Substitutions in an antibody Fv against a bacterial EndoU nuclease domain protein

The target is a bacterial EndoU nuclease domain-containing protein from Bacteroidota: MFPATWSNSKIMHAVSNVAINNQWVQQTGRAGAALTRSGHPVRFVVEGIYEGTKIRVIMTHTEIITAFTIR

The starting Fv, with its heavy chain (HC) and light chain (LC) each numbered sequentially: VH: EVQLVESGGSVVQPGRALRLSCAASGITFHFLGMYWVRQAPGKGLEWLGVIGIRPNYIYYADSVKGRFTISRDNSKNTLYLQMNSLRIEDTAVYYCAKIGFSGSSDFTRSIVWGQGTTVTVSS VL: QSVLTQPRSVSGSPGQSVTISCTGTSSDIGGYNYVSWYQQHPGKAPKFMIYDVSKRASGVPDRFSGSKSGNTASLIISGLQAEDEADYYCSSGRSDDGWVFGGGTQLTVL

All structures and binding effects here are computed, not measured, and may be mistaken.

Trial 1. HC G103, in CDR-H3, only grazes target M12. Is binding impaired by HC G103V, relative to the starting baseline?

Result: No, predicted binding is preserved, and the baseline stays. Valine packs against target N8, I11 and M12, but HC H30 loses its hydrogen bond to target S16 and HC F31 leaves M12. The gains and losses may cancel.

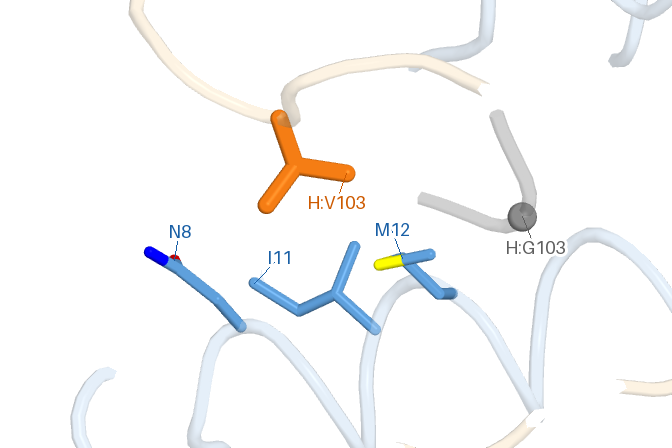
HC G103V beside target N8, I11 and M12, with the old side chain gray, the new one orange and the target's residues blue. Each close-up shows one of several predicted models, with close polar atoms joined by dashes; only those that persist from model to model count as bonds in the text.

Trial 2. HC S105 lies lightly against target N8 and M12, while LC Y32 packs against target L35, G39 and P41. Is HC S105N/LC Y32R an upgrade over the baseline?

Result: No, it is predicted to be a sideways move and is not kept. Both new side chains make only glancing contacts, while HC I27 gains packing on target M12, perhaps offsetting the lost tyrosine ring.

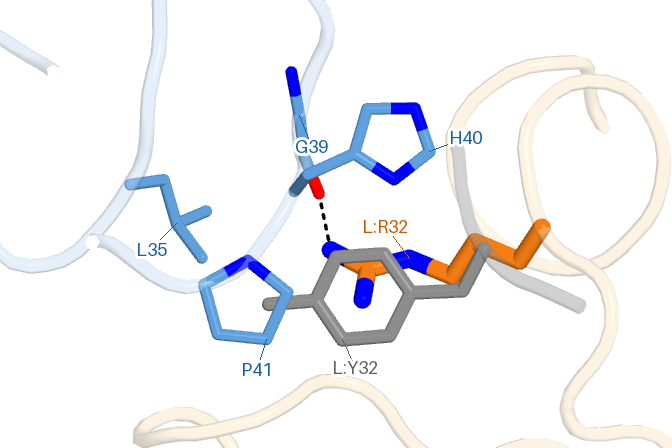
LC Y32R with target L35, G39, H40 and P41.

Trial 3. HC L32, in CDR-H1, makes little contact with target T62. Which binds more tightly, the HC L32G variant or the baseline?

Result: The variant, by prediction, and it becomes the baseline. Glycine also just brushes T62, while the HC H30 bond to target S16 and HC F107 packing on target I64 disappear. The contacts do not explain the gain, though a more flexible loop might.

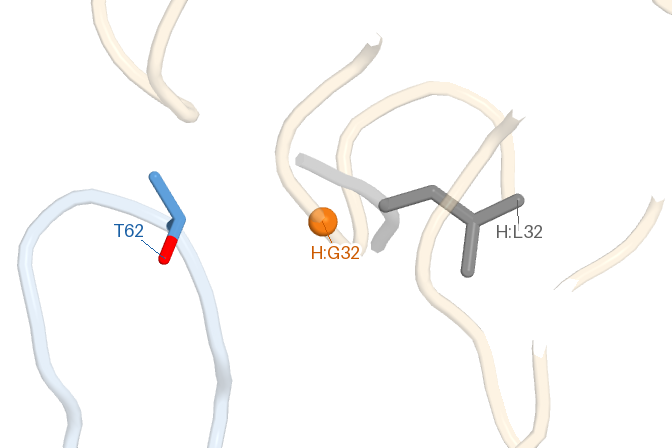
HC L32G near target T62.

Trial 4. In CDR-H2, HC G52 skims target H61 and T62, and HC Y59 skims target A34. How does the HC G52E/Y59H variant bind compared with the baseline?

Result: Far more weakly in the prediction, so it is dropped. No reliable pose emerges. Glutamate may crowd the target loop where glycine fits, but this trial cannot separate the two substitutions.

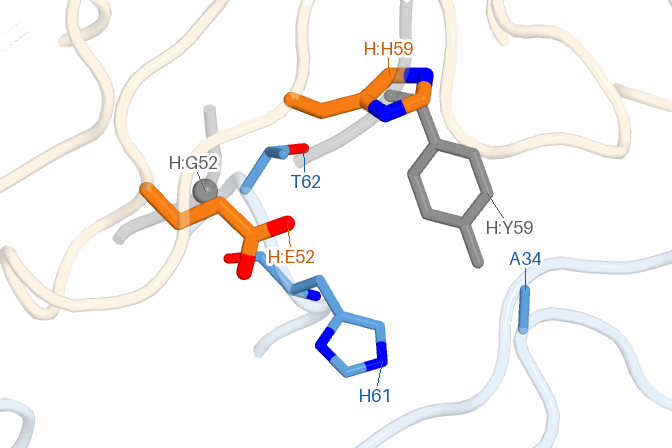
HC G52E/Y59H with target A34, H61 and T62.

Trial 5. HC F31 rests on target V15, S16 and I64, and LC Y32 on target G39. Is the Fv a worse binder after HC F31W/LC Y32G?

Result: No, it is expected to bind about the same, and the baseline stands. Tryptophan packs only on S16, and glycine grazes target S38 to H40. New packing by HC H30 on S16 and HC F107 on target M12 may compensate.

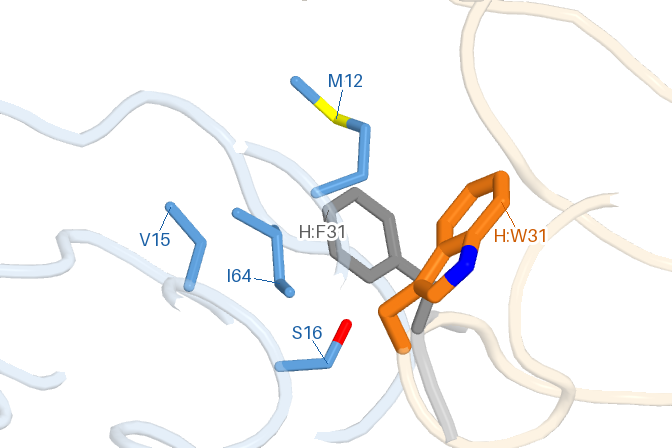
HC F31W with target M12, V15, S16 and I64.

Trial 6. HC R54, in CDR-H2, hydrogen-bonds to the backbone of target N22 and lies against target W24. Is binding impaired by HC R54F?

Result: Yes, predicted binding is impaired, and the substitution is discarded. The model cannot place this variant with confidence. A rigid, nonpolar ring may fit beside W24 less well than a flexible, polar side chain.

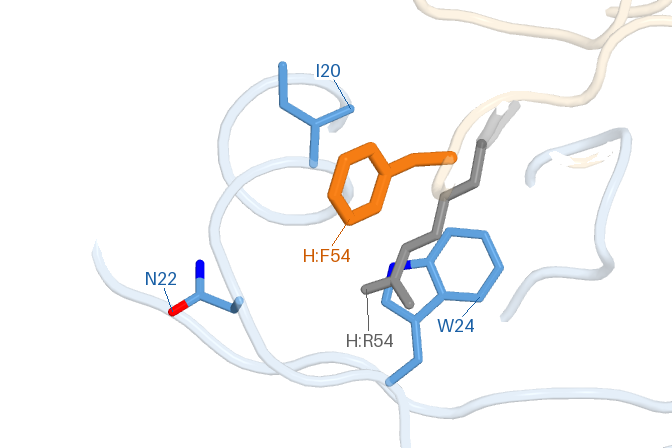
HC R54F with target I20, N22 and W24.

Trial 7. HC R109, in CDR-H3, forms a salt bridge with target E63. Is HC R109H an upgrade over the baseline?

Result: No, the prediction is a sideways move, and arginine stays. Histidine packs against E63 and hydrogen-bonds to it, while HC F107 picks up target V15. A full positive charge seems unnecessary here.

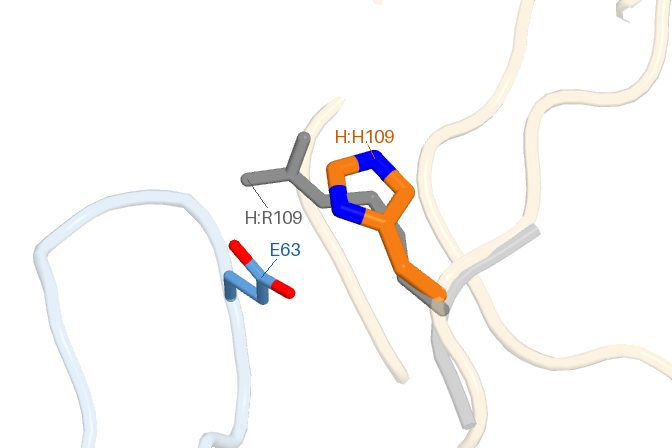
HC R109H beside target E63.

Trial 8. LC R94, in CDR-L3, has no consistent contact with the target. Which binds more tightly, the LC R94L variant or the baseline?

Result: Neither; they look equivalent in the model, so the baseline holds. Leucine meets target L35, but this hydrophobic contact is perhaps too exposed to add much.

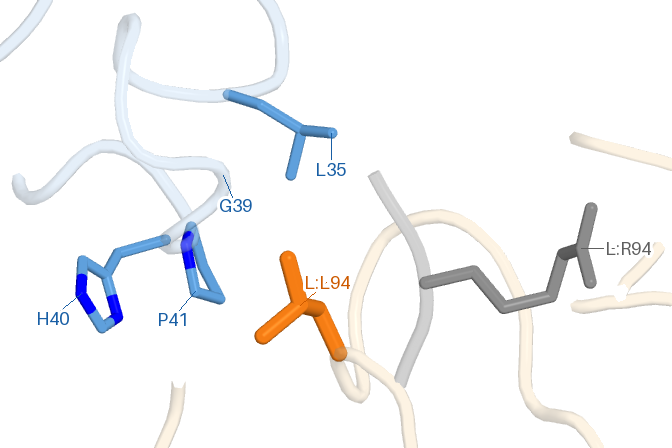
LC R94L with target L35, G39, H40 and P41.

Trial 9. LC D97, also in CDR-L3, sits against target L35. How does the LC D97F variant bind compared with the baseline?

Result: About as the baseline does, by prediction, and it is not adopted. Phenylalanine packs on target A34 instead, apparently trading one contact for another.

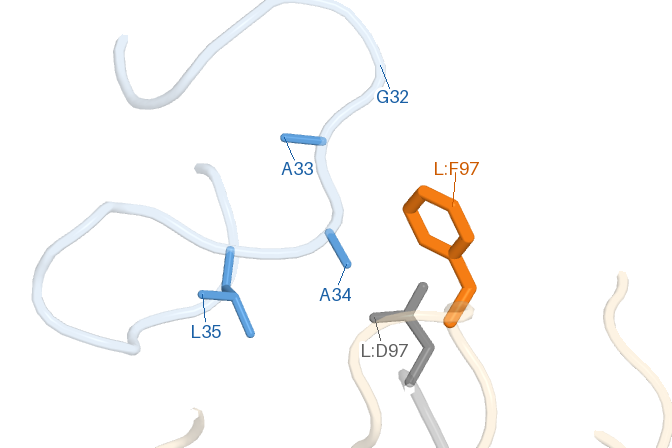
LC D97F with target G32, A33, A34 and L35.

Trial 10. HC G103 brushes target N8 and M12, and HC R109 has its salt bridge to target E63. Is the Fv a worse binder after HC G103S/R109L?

Result: No, computed binding is about the same, and the baseline remains. Serine grazes N8, and leucine packs on E63. HC S104 gains a hydrogen bond to N8 and LC Y34 packs on target H40, possibly making up for the salt bridge.

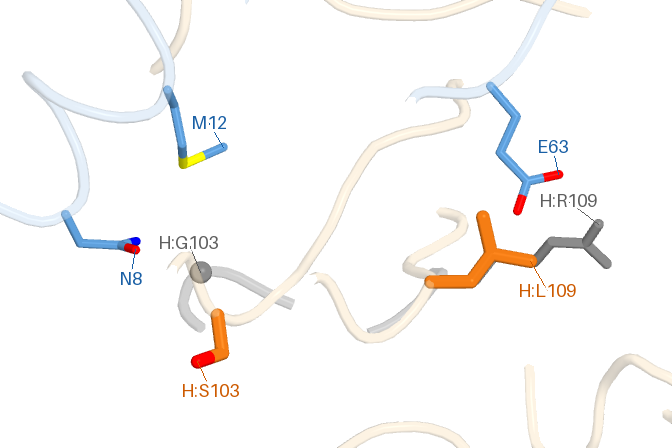
HC G103S/R109L with target N8, M12 and E63.

Trial 11. HC Y57, in CDR-H2, packs against target H61 and T62. Is binding impaired by HC Y57D?

Result: Yes, it is predicted to be impaired, so tyrosine stays. The variant has no trustworthy pose. Short, charged aspartate probably cannot replace the broad ring covering this target loop.

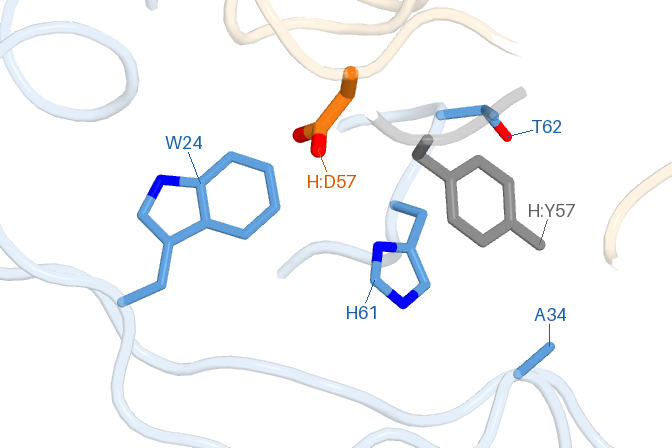
HC Y57D with target W24, A34, H61 and T62.

Trial 12. HC G52 lies just within reach of target H61 and T62. Is HC G52L an upgrade over the baseline?

Result: No, it is a large predicted downgrade and is rejected. The pose is again uncertain. Since variants with charged glutamate and nonpolar leucine both fare badly, the likely problem is lack of room, or a backbone shape that needs glycine.

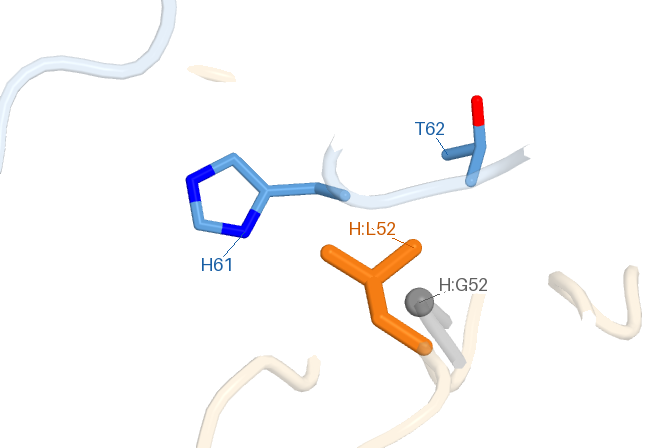
HC G52L beside target H61 and T62.

Trial 13. In CDR-H1, HC H30 packs on target I20, and HC F31 on target V15, S16 and I64. Which binds more tightly, the HC H30I/F31I variant or the baseline?

Result: The variant is predicted to, and it becomes the baseline. HC I30 packs on target M12. HC I31 contacts S16, I20 and I64, and its backbone hydrogen-bonds to S16. HC T28, F29 and F101 gain target S9, S16 and V15, respectively. The branched side chains seem to seat the loop better along the target helix, though neither can be credited alone.

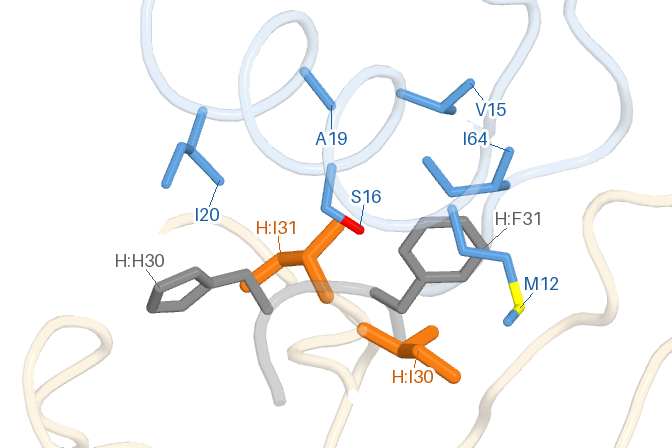
HC H30I/F31I with target M12, V15, S16, A19, I20 and I64.

Trial 14. HC I30 now rests on target M12. How does the HC I30F variant bind compared with the baseline?

Result: Just about as well in the model, and isoleucine is retained. Phenylalanine reaches both M12 and target I64, but HC I31 loses I64, and HC T28 and F29 lose target S9 and S16. The larger ring appears to gain contact at its neighbors' expense.

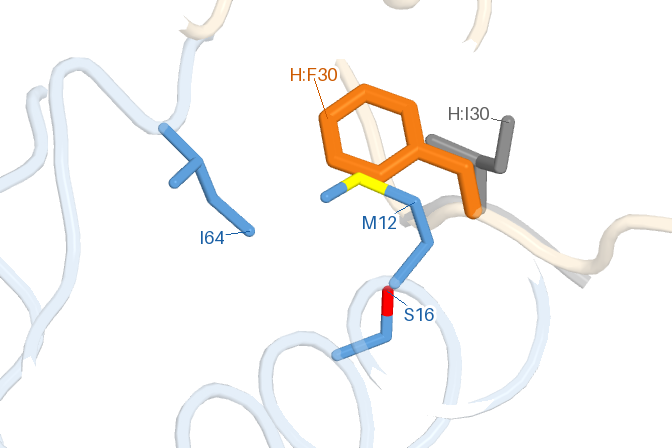
HC I30F with target M12, S16 and I64.

Trial 15. HC F29 packs against target S16 and I20, and HC F107 against target V15, I64, T66 and A67. Is the Fv a worse binder after HC F29L/F107L?

Result: Yes, it is predicted to bind far worse, and both phenylalanines stay. HC L29 touches target H13, S16, N17 and I20, but HC L107 keeps only T66. HC T28 trades target S9 for a hydrogen bond to H13, HC I30 leaves target M12, and HC I31 loses its backbone bond to S16. Reduced hydrophobic coverage and a shifted CDR-H1 could both contribute; neither substitution is tested alone.

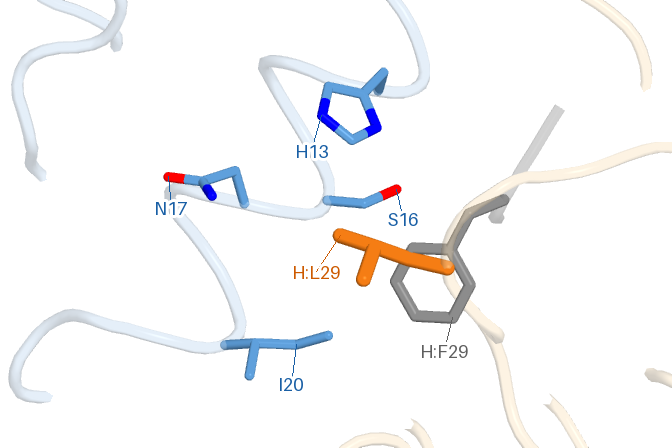
HC F29L with target H13, S16, N17 and I20.

Trial 16. In the current baseline, HC G103 grazes target N8, I11 and M12. Is binding impaired by HC G103V in this setting?

Result: Not at all; predicted binding is enhanced, and this becomes the baseline. Valine packs on I11 and M12, and its backbone hydrogen-bonds to N8, although HC R54 loses its bond to target N22 and HC F107 leaves target I64. The same substitution is neutral in trial 1, so the remodelled CDR-H1 may be what lets it pay off.

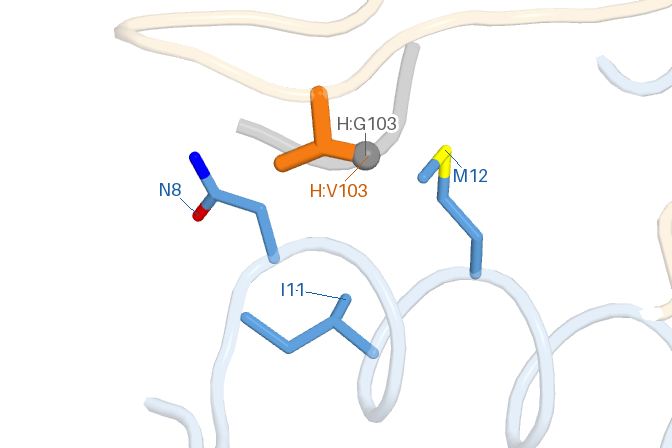
HC G103V with target N8, I11 and M12.

Trial 17. HC R54 packs against target W24, and LC D97 lightly touches target A34 and L35. Is HC R54Q/LC D97T an upgrade over the baseline?

Result: Yes, it is a predicted upgrade, and both are kept. Glutamine stays against W24, and threonine packs on L35. HC Y57 trades target T62 for A34, while LC Y32 and Y34 gain target S38 and H40. Uncharged side chains may settle more easily against these nonpolar surfaces, but their separate effects are unknown.

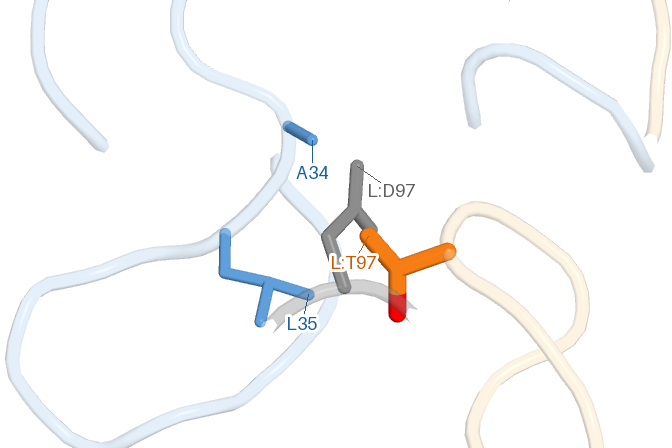
LC D97T with target A34 and L35.

The best design carries HC H30I/F31I/L32G/R54Q/G103V and LC D97T. It has a confidently modelled interface and is predicted to bind far better than the start: VH: EVQLVESGGSVVQPGRALRLSCAASGITFIIGGMYWVRQAPGKGLEWLGVIGIQPNYIYYADSVKGRFTISRDNSKNTLYLQMNSLRIEDTAVYYCAKIGFSVSSDFTRSIVWGQGTTVTVSS VL: QSVLTQPRSVSGSPGQSVTISCTGTSSDIGGYNYVSWYQQHPGKAPKFMIYDVSKRASGVPDRFSGSKSGNTASLIISGLQAEDEADYYCSSGRSDTGWVFGGGTQLTVL

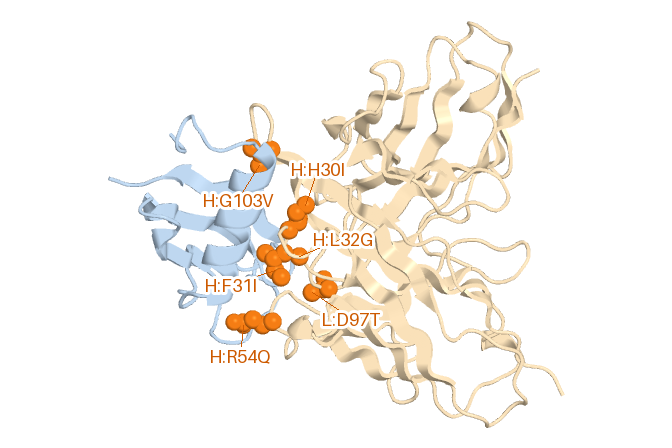
The final complex, with the target pale blue, the binder pale orange and side chains that differ from the start as orange spheres.

For this target, the predictions favor hydrophobic coverage of the helix from N8 to I20 and the nearby strand at I64 to A67. Branched side chains at HC 30, 31 and 103 suit this surface, alongside phenylalanines at HC 29, 101 and 107. Larger rings at HC 30 or 31 show no advantage, and shrinking HC F29 and F107 together is costly.

At target H61 and T62, the models favor a close approach, with backbone hydrogen bonds from HC G33 and I53 and polar contacts from LC S95 and D96. They prefer glycine at HC 32 and 52, tyrosine at HC 57, and a flexible polar residue at HC 54 beside target W24. HC 109 and the LC residues facing target A34 to P41 tolerate more variety. The changes to avoid, by prediction, are bulk at HC 52, phenylalanine at HC 54 and aspartate at HC 57.